# Editing a minibinder against cyclic pyranopterin monophosphate synthase

The surface this binder covered on bacterial cyclic pyranopterin monophosphate synthase was a largely hydrophobic helix face bordered by charged side chains, with a loop at one end and a strand at the other. The binder had 91 residues and met it mainly through its second and third helices. Nothing here was measured: every structure and outcome was computed.

Target sequence: MAESSPLSHLDEHGAARMVDVSAKADTTREATAEGYVHMEAATLALIQQGGIPKGDVIAVARVAGIMAAKQTSTLIPMCHPLPITGVTVDLASTTETTLHITATVKTTGKTGVEMEALTAVSVAALTVYDMCKAVDRAMRIESVRLLAKSGGKSGTYTAPA

Starting binder: SRKRRRLIRILRQIEKVLGEVAKEKVDEVTDEAVELAEKNFEISVKLLLGFDRDIAEAILDLVQRMDKKAKHPKVKKIIRLEIEFLKTALS

Backbone model:
Amino acid sequence: MAESSPLSHLDEHGAARMVDVSAKADTTREATAEGYVHMEAATLALIQQGGIPKGDVIAVARVAGIMAAKQTSTLIPMCHPLPITGVTVDLASTTETTLHITATVKTTGKTGVEMEALTAVSVAALTVYDMCKAVDRAMRIESVRLLAKSGGKSGTYTAPA
Amino acid sequence: SRKRRRLIRILRQIEKVLGEVAKEKVDEVTDEAVELAEKNFEISVKLLLGFDRDIAEAILDLVQRMDKKAKHPKVKKIIRLEIEFLKTALS
């Protein structure tokens, strides 16, 4: 009966407060993460020419990143399962030695998807490494970070340029 | 359901052709293509058990790229069957 009490709508100073109906409803939430894989120029050329024996590196890594986003709660102990409504993973060269990975994850729920985006990027990067390690064992995965998020009570975040 | 039975039939066909390729001969280039096809088959079985549109679309893109490069007739047949499975599942 708290919602029907005249006093239940007042804060500790007597000012009216609204029950936040949006806090009881799921919201659309989105997060984008990025990372980089640095390698020899010859290795990146092989990736782009389709010369890696294990297959199309970019297409396989994209699959792996999407799967990882959806399995994040099984890997990160404090993450709960979320109803993911969309995942995209993109890989593109930014220099002759650098492959840039981004992942965007969407949900409708009560918690953000930052970890899902970060996990997708990380596993996509690991997949690039695994497929190419016979030709370039010294590849480095670097600069995995959150680029942007939106939705939820924390509001919008965009990483510094 | 009728769609699910069709999906199972396609997967059984893929499994049969994979077994035939394993028995015939494997060189190093064919080994990598067969290995990737086997992994795609495993993912397709998981999609039957719990459909996921993002994964299905990503695998479809992958197998369509493999189709453009595959030379061996039985490897191409496996790829074509995987495309049929994914298009059916996405329909």
């Amino acid at each position: 009966m708290a919602e029907s009490s005249p006093l239940s709508h007042l804060d500790e100073h007597g000012a009216a407060r609204m029950v936040d109906v949006s806090a009881k409803a799921d919201t659309t939430r989105e997060a984008t993460a990025e990372g980089y894989v640095h390698m020899e120029a010859a290795t990146l050329a092989l990736i782009q020419q389709g010369g890696i024996p294990k297959g199309d590196v970019i297409a396989v890594a994209r699959v792996a990143g999407i799967m990882a986003a959806k399995q994040t709660s099984t890997l990160i102990p404090m993450c709960h399962p979320l109803p993911i409504t969309g995942v995209t993973v993109d890989l593109a060269s930014t220099t002759e030695t650098t492959l840039h990975i981004t992942a965007t994850v969407k949900t409708t729920g009560k918690t953000g998807v930052e970890m899902e985006a970060l996990t997708a990027v990380s596993v996509a990067a690991l997949t690039v490494y695994d497929m190419c390690k016979a030709v370039d064992r010294a590849m480095r995965i670097e600069s995995v970070r959150l680029l942007a998020k939106s939705g939820g009570k924390s509001g919008t975040y965009t990483a510094p340029a | 359901s009728r769609k699910r039975r069709r999906l199972i039939r396609i997967l059984r066909q893929i499994e049969k052709v994979l077994g035939e390729v394993a028995k015939e001969k494997v060189d190093e280039v064919t080994d990598e293509a067969v290995e990737l096809a086997e992994k795609n088959f495993e993912i397709s079985v998981k999609l039957l058990l719990g459909f996921d549109r993002d994964i299905a679309e990503a695998i479809l893109d992958l197998v369509q790229r493999m189709d453009k490069k595959a030379k061996h007739p039985k490897v191409k047949k496996i790829i074509r069957l995987e495309i049929e499975f994914l298009k059916t599942a996405l329909s």

Each variant was built on, and compared with, the best design so far, called the incumbent. All edits were to the binder.

## Isoleucine 55 to valine

Ile55, in the third helix, rested against target Met67. Shortening it to valine probably left the binder holding on about as tightly, by prediction. Valine still reached Met67, which suggested that one carbon could be spared.

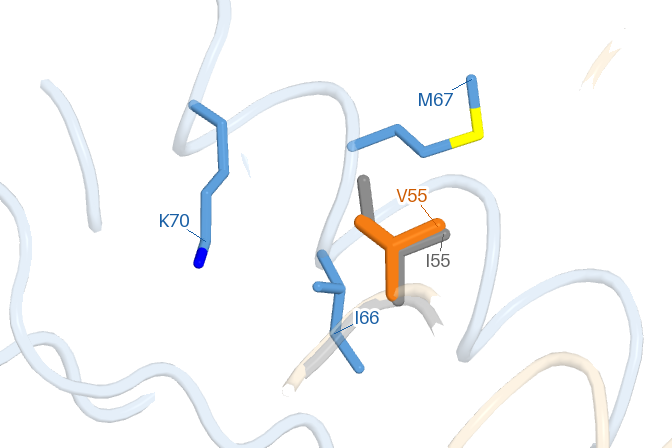
Isoleucine 55 to valine, with the old side chain gray, the new one orange, and target Ile66, Met67 and Lys70 blue. The close-ups each come from a single predicted structure, whose polar contacts are dashed; the text counts only contacts that most of the models share.

## Leucine 62 to methionine

Further along that helix, Leu62 covered target Ala59 and Val60. Given methionine here, the binder was expected to bind much as before. Methionine also reached target Val63, but its greater flexibility may have offset the extra contact. Leucine stayed.

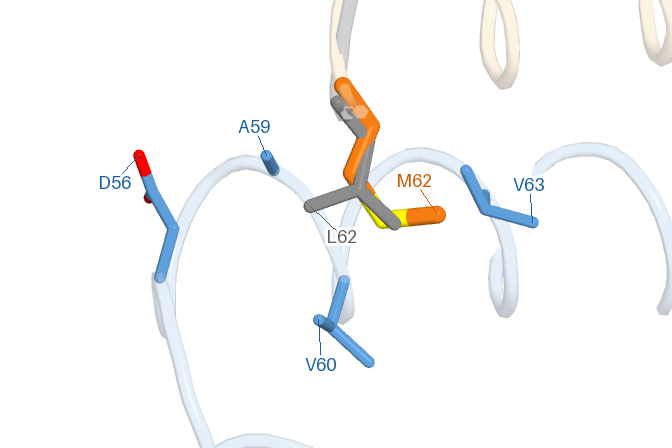
Leucine 62 to methionine beside target Ala59, Val60 and Val63.

## Alanine 58 to asparagine

Ala58, in the third helix, sat against target Val63. Put simply, asparagine made the binder stick less tightly in the prediction. No reliable bound arrangement emerged, so the new contacts were unknown. A larger, polar group plausibly fitted poorly where a methyl had met a hydrophobic surface.

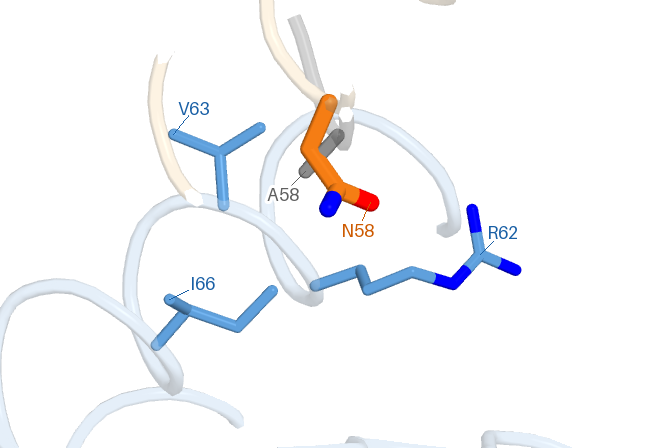
Alanine 58 to asparagine near target Arg62, Val63 and Ile66.

## Arginine 65 to tryptophan

Arg65, also in the third helix, formed a salt bridge with target Asp56. The calculation placed the tryptophan variant below the incumbent. It could not position the binder with confidence; the lost charge pair, the bulky ring or both may have been responsible.

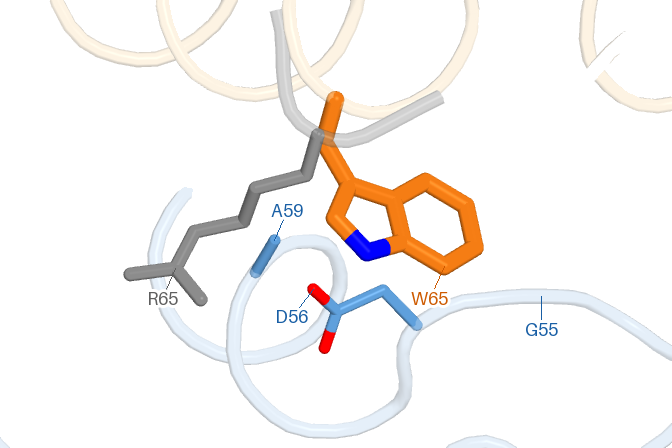
Arginine 65 to tryptophan near target Gly55, Asp56 and Ala59.

## Isoleucine 55 to methionine and lysine 69 to tryptophan

Ile55 touched target Met67, while Lys69, far along the same helix, hydrogen-bonded to the backbone of target Gly50. Together, the edits probably loosened binding, according to the model. The complex was too uncertain to read contacts from, and neither edit could be blamed individually.

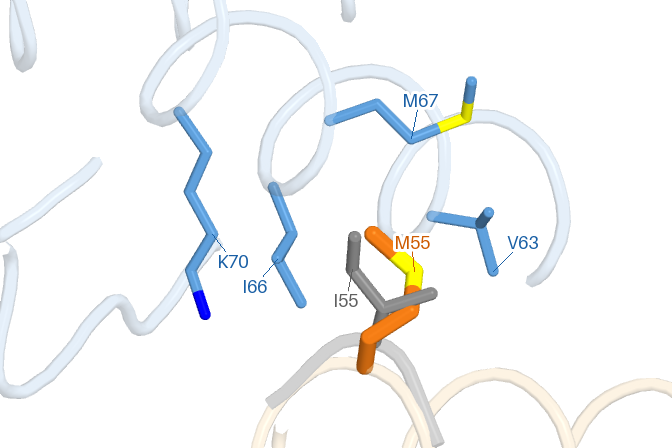
Isoleucine 55 to methionine among target Val63, Ile66, Met67 and Lys70.

## Glutamate 32 to serine

Glu32, in the second helix, lay against target loop residues Pro53 and Lys54. With serine there, the binder was predicted to bind better, and this variant became the incumbent. Serine kept the Lys54 contact and hydrogen-bonded to the Pro53 backbone. Glutamate had made no salt bridge with that lysine, so it may have paid for partly burying a charge with little return.

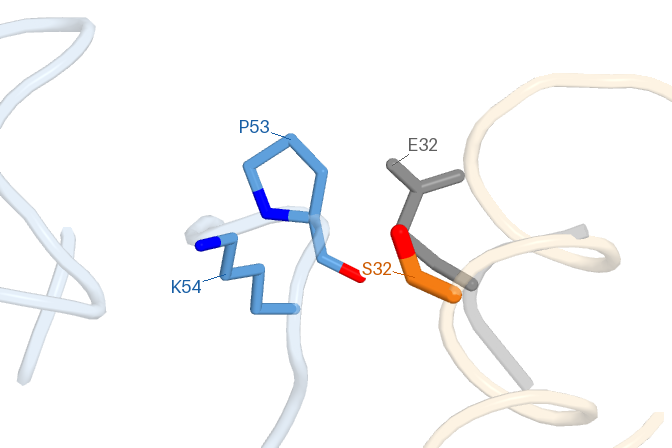
Glutamate 32 to serine beside target Pro53 and Lys54.

## Aspartate 52 to alanine and aspartate 54 to serine

Asp52, in a binder loop, and Asp54, in the third helix, both formed salt bridges with target Lys70. Asp54 also touched Gly86 and hydrogen-bonded to the Val87 backbone in the target's strand. This pair of edits made the binder stick far less tightly in the model. No dependable complex was found, likely because neither replacement could balance the lysine's charge.

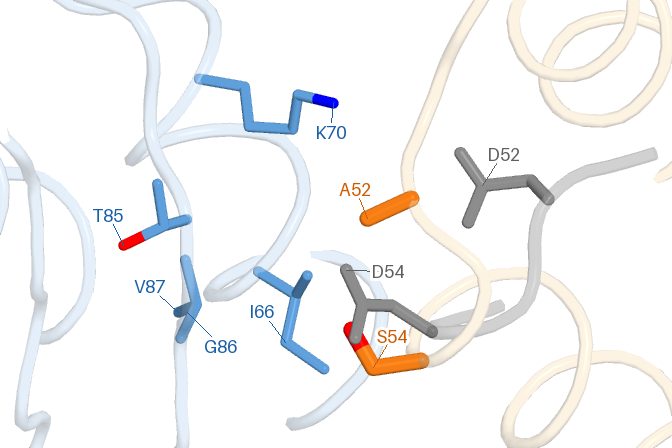
Aspartate 52 to alanine and aspartate 54 to serine near target Lys70, Gly86 and Val87.

## Glutamate 42 to leucine

Glu42, in the second helix, had no consistent contact with the target. Predicted binding put the leucine variant below the incumbent. Leucine made no lasting contact either, so the interface did not explain the loss.

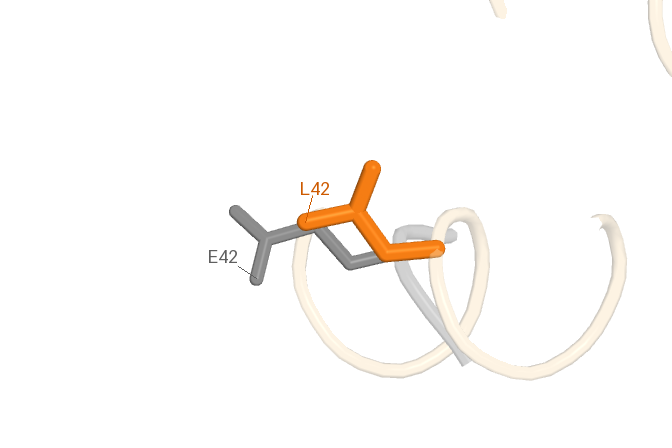
Glutamate 42 to leucine, with no target residue near enough to draw.

## Serine 32 to tyrosine

Ser32 hydrogen-bonded to the backbone of target Pro53 and touched Lys54. Tyrosine probably tightened binding, going by the prediction, and was carried forward. It gave up the hydrogen bond and lay against both residues, while binder Ile55 gained a contact with target Lys70. Aromatic rings pack well against proline rings and lysine's hydrocarbon stem, which may explain the gain.

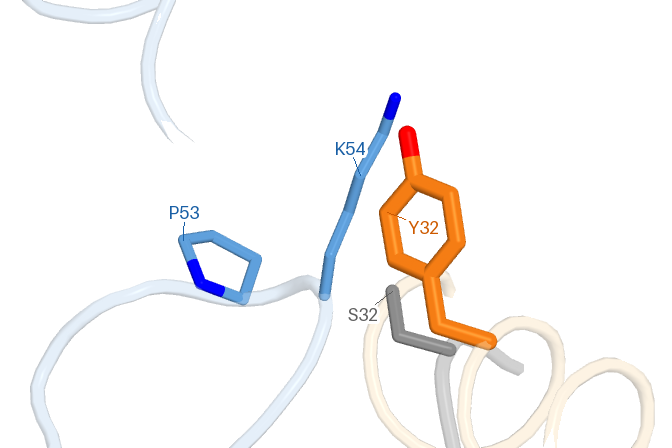
Serine 32 to tyrosine beside target Pro53 and Lys54.

## Tyrosine 32 to aspartate and glutamate 42 to leucine

Tyr32 covered target Pro53 and Lys54, whereas Glu42 had no regular partner on the target. Given both edits, the binder was expected to bind far worse. Its placement became unreliable. The leucine had already hurt on its own, and trading the ring for a short, charged group likely added to the damage.

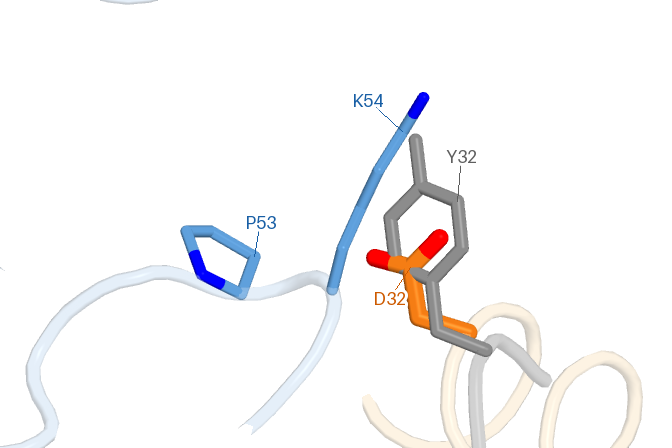
Tyrosine 32 to aspartate beside target Pro53 and Lys54.

## Tyrosine 32 to asparagine and isoleucine 55 to threonine

Tyr32 rested on target Pro53 and Lys54, and Ile55 on target Met67 and Lys70. In short, the two edits weakened the modelled grip. Asn32 hydrogen-bonded to the Pro53 backbone and touched Lys54, as serine had, while Thr55 kept only Met67. Binder Arg65 no longer sat close to the similarly charged target Arg62, but reduced hydrophobic packing at either edited site may have outweighed that relief.

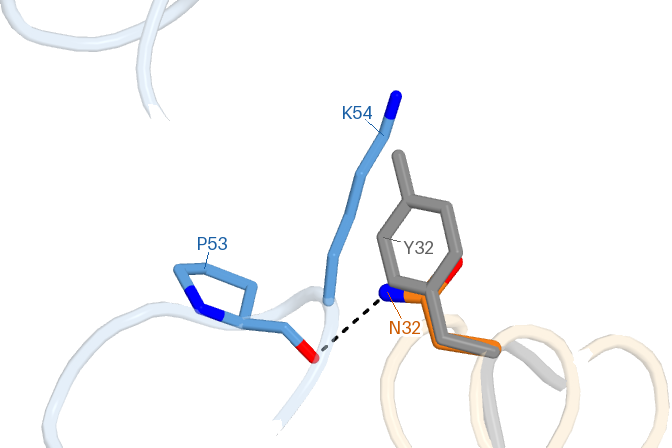
Tyrosine 32 to asparagine beside target Pro53 and Lys54.

## Aspartate 52 to tryptophan

Asp52 leaned on target Lys70 and paired with its charge. The computed result for tryptophan fell far below the incumbent. No trustworthy complex emerged even though Asp54 remained, suggesting that this loop position needed its own negative charge, its compact shape or both.

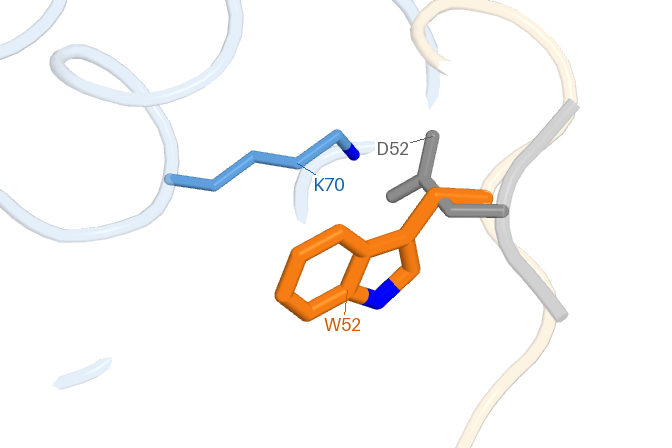
Aspartate 52 to tryptophan beside target Lys70.

## Alanine 33 to glutamine and isoleucine 59 to leucine

Ala33, in the second helix, made no persistent target contact, and Ile59, in the third, met target Val63. The two edits probably strengthened binding, as modelled, and both passed into the incumbent. Gln33 found no stable partner on the target and Leu59 only grazed Val63, so their contacts did not explain the gain. Binder Arg65 was no longer close to target Arg62, which may have eased repulsion, but neither edit could be credited alone.

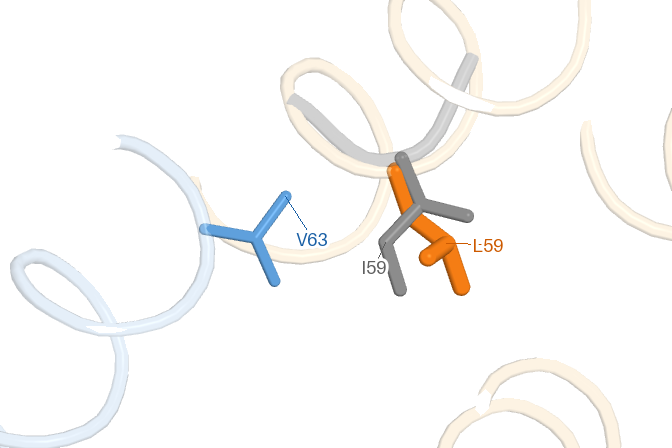
Isoleucine 59 to leucine beside target Val63.

## Lysine 25 to glutamate and aspartate 31 to arginine

Neither Lys25, in a loop, nor Asp31, in the second helix, engaged the target consistently. With both charges reversed, the binder was predicted to bind about the same, and the incumbent stood. The new side chains also lacked regular target contacts, presumably why the swap mattered little.

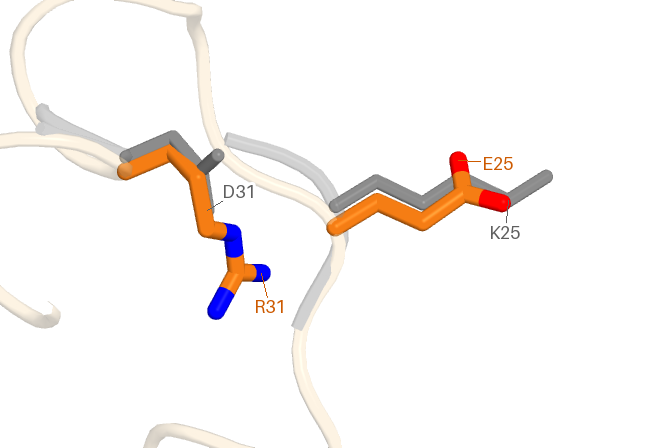
Lysine 25 to glutamate and aspartate 31 to arginine, with no target residue close enough to show.

## Aspartate 52 to proline and leucine 62 to phenylalanine

Asp52 paired with target Lys70, and Leu62 by now covered target Ala59, Val60 and Val63. Put simply, these edits made predicted binding far weaker. The model settled on no convincing complex. Losing the aspartate fitted the earlier results, although proline's constrained backbone or phenylalanine's bulk could also have contributed.

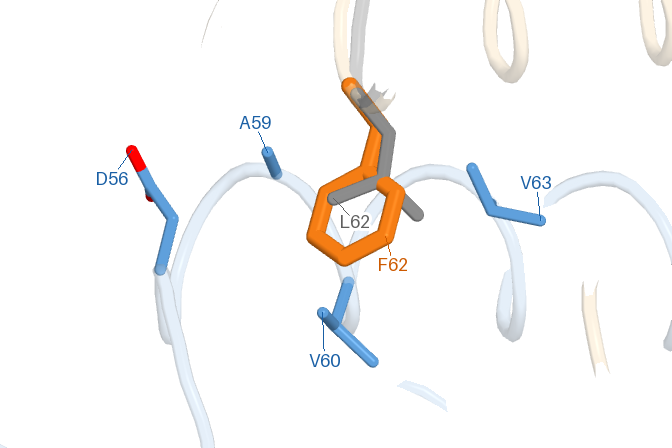
Leucine 62 to phenylalanine, overlaid on the earlier design's pose, near target Ala59, Val60 and Val63.

## Leucine 36 to glycine and isoleucine 55 to alanine

Leu36, in the second helix, contacted target Val60, and Ile55 contacted target Met67 and Lys70. The prediction put this variant far below the incumbent. Gly36 made no sustained contact, Ala55 only brushed target Ile66 and Met67, and binder Asp54 lost its packing against Lys70. Stripping hydrophobic bulk from two sites was the likely cause, and glycine may also have destabilized its helix.

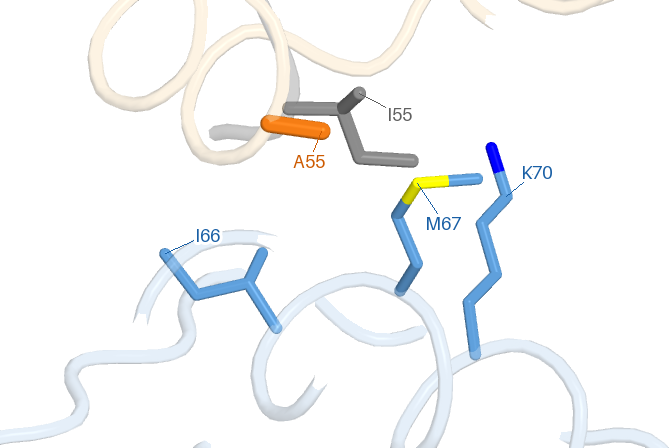
Isoleucine 55 to alanine near target Ile66, Met67 and Lys70.

## Leucine 59 to lysine

Leu59 made only glancing contact with target Val63. Lysine probably left the binder less tightly bound, by calculation, so leucine stayed. The contact remained just as faint, but holding a charge beside a hydrophobic patch may have been costly.

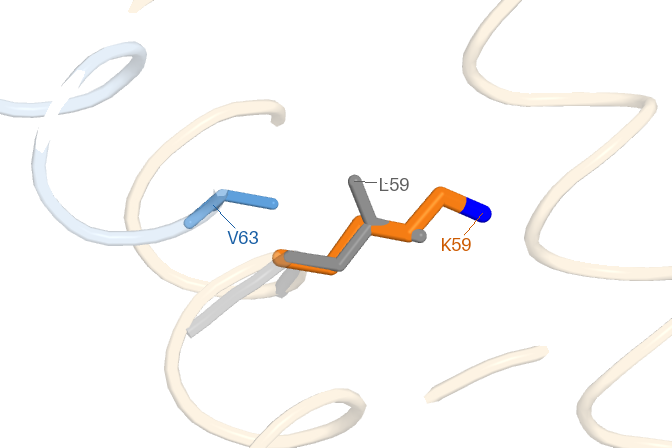
Leucine 59 to lysine beside target Val63.

## The overall best design

The best variant carried glutamate 32 to tyrosine, alanine 33 to glutamine and isoleucine 59 to leucine. It ranked far above the start in predicted binding, and its interface was modelled with confidence.

Final binder: SRKRRRLIRILRQIEKVLGEVAKEKVDEVTDYQVELAEKNFEISVKLLLGFDRDIAEALLDLVQRMDKKAKHPKVKKIIRLEIEFLKTALS

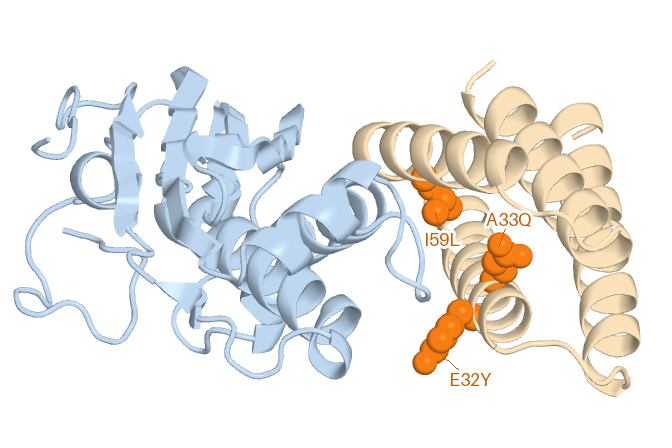
The whole final complex, with the target pale blue, the binder pale orange and the side chains that differ from the start as orange spheres.

## What this target wanted from a binder

The predictions favored hydrophobic cover for the target helix: binder Leu36 on Val60, Ile43 and Ile55 on Met67, a small Ala58 on Val63, and Leu62 across Ala59, Val60 and Val63. Valine at 55 and methionine at 62 were tolerated. At the target loop, tyrosine was the best residue tried at binder position 32, lying against Pro53 and Lys54.

Around that core they favored complementary charges, above all binder Asp52, which shared target Lys70 with Asp54; every variant lacking Asp52 fared far worse. Binder Arg65 paired with target Asp56, binder Asp61 paired with target Arg62, and binder Lys69 hydrogen-bonded to the target's Gly50 backbone, though Asp61 was never edited and Lys69 never alone.

The predictions argued against asparagine at 58, lysine at 59, tryptophan at 52 or 65, and leucine at 42, despite that position's lack of target contacts. Combined edits also cautioned against replacing Tyr32 with a small polar or acidic residue, and against cutting Leu36 and Ile55 down to glycine and alanine.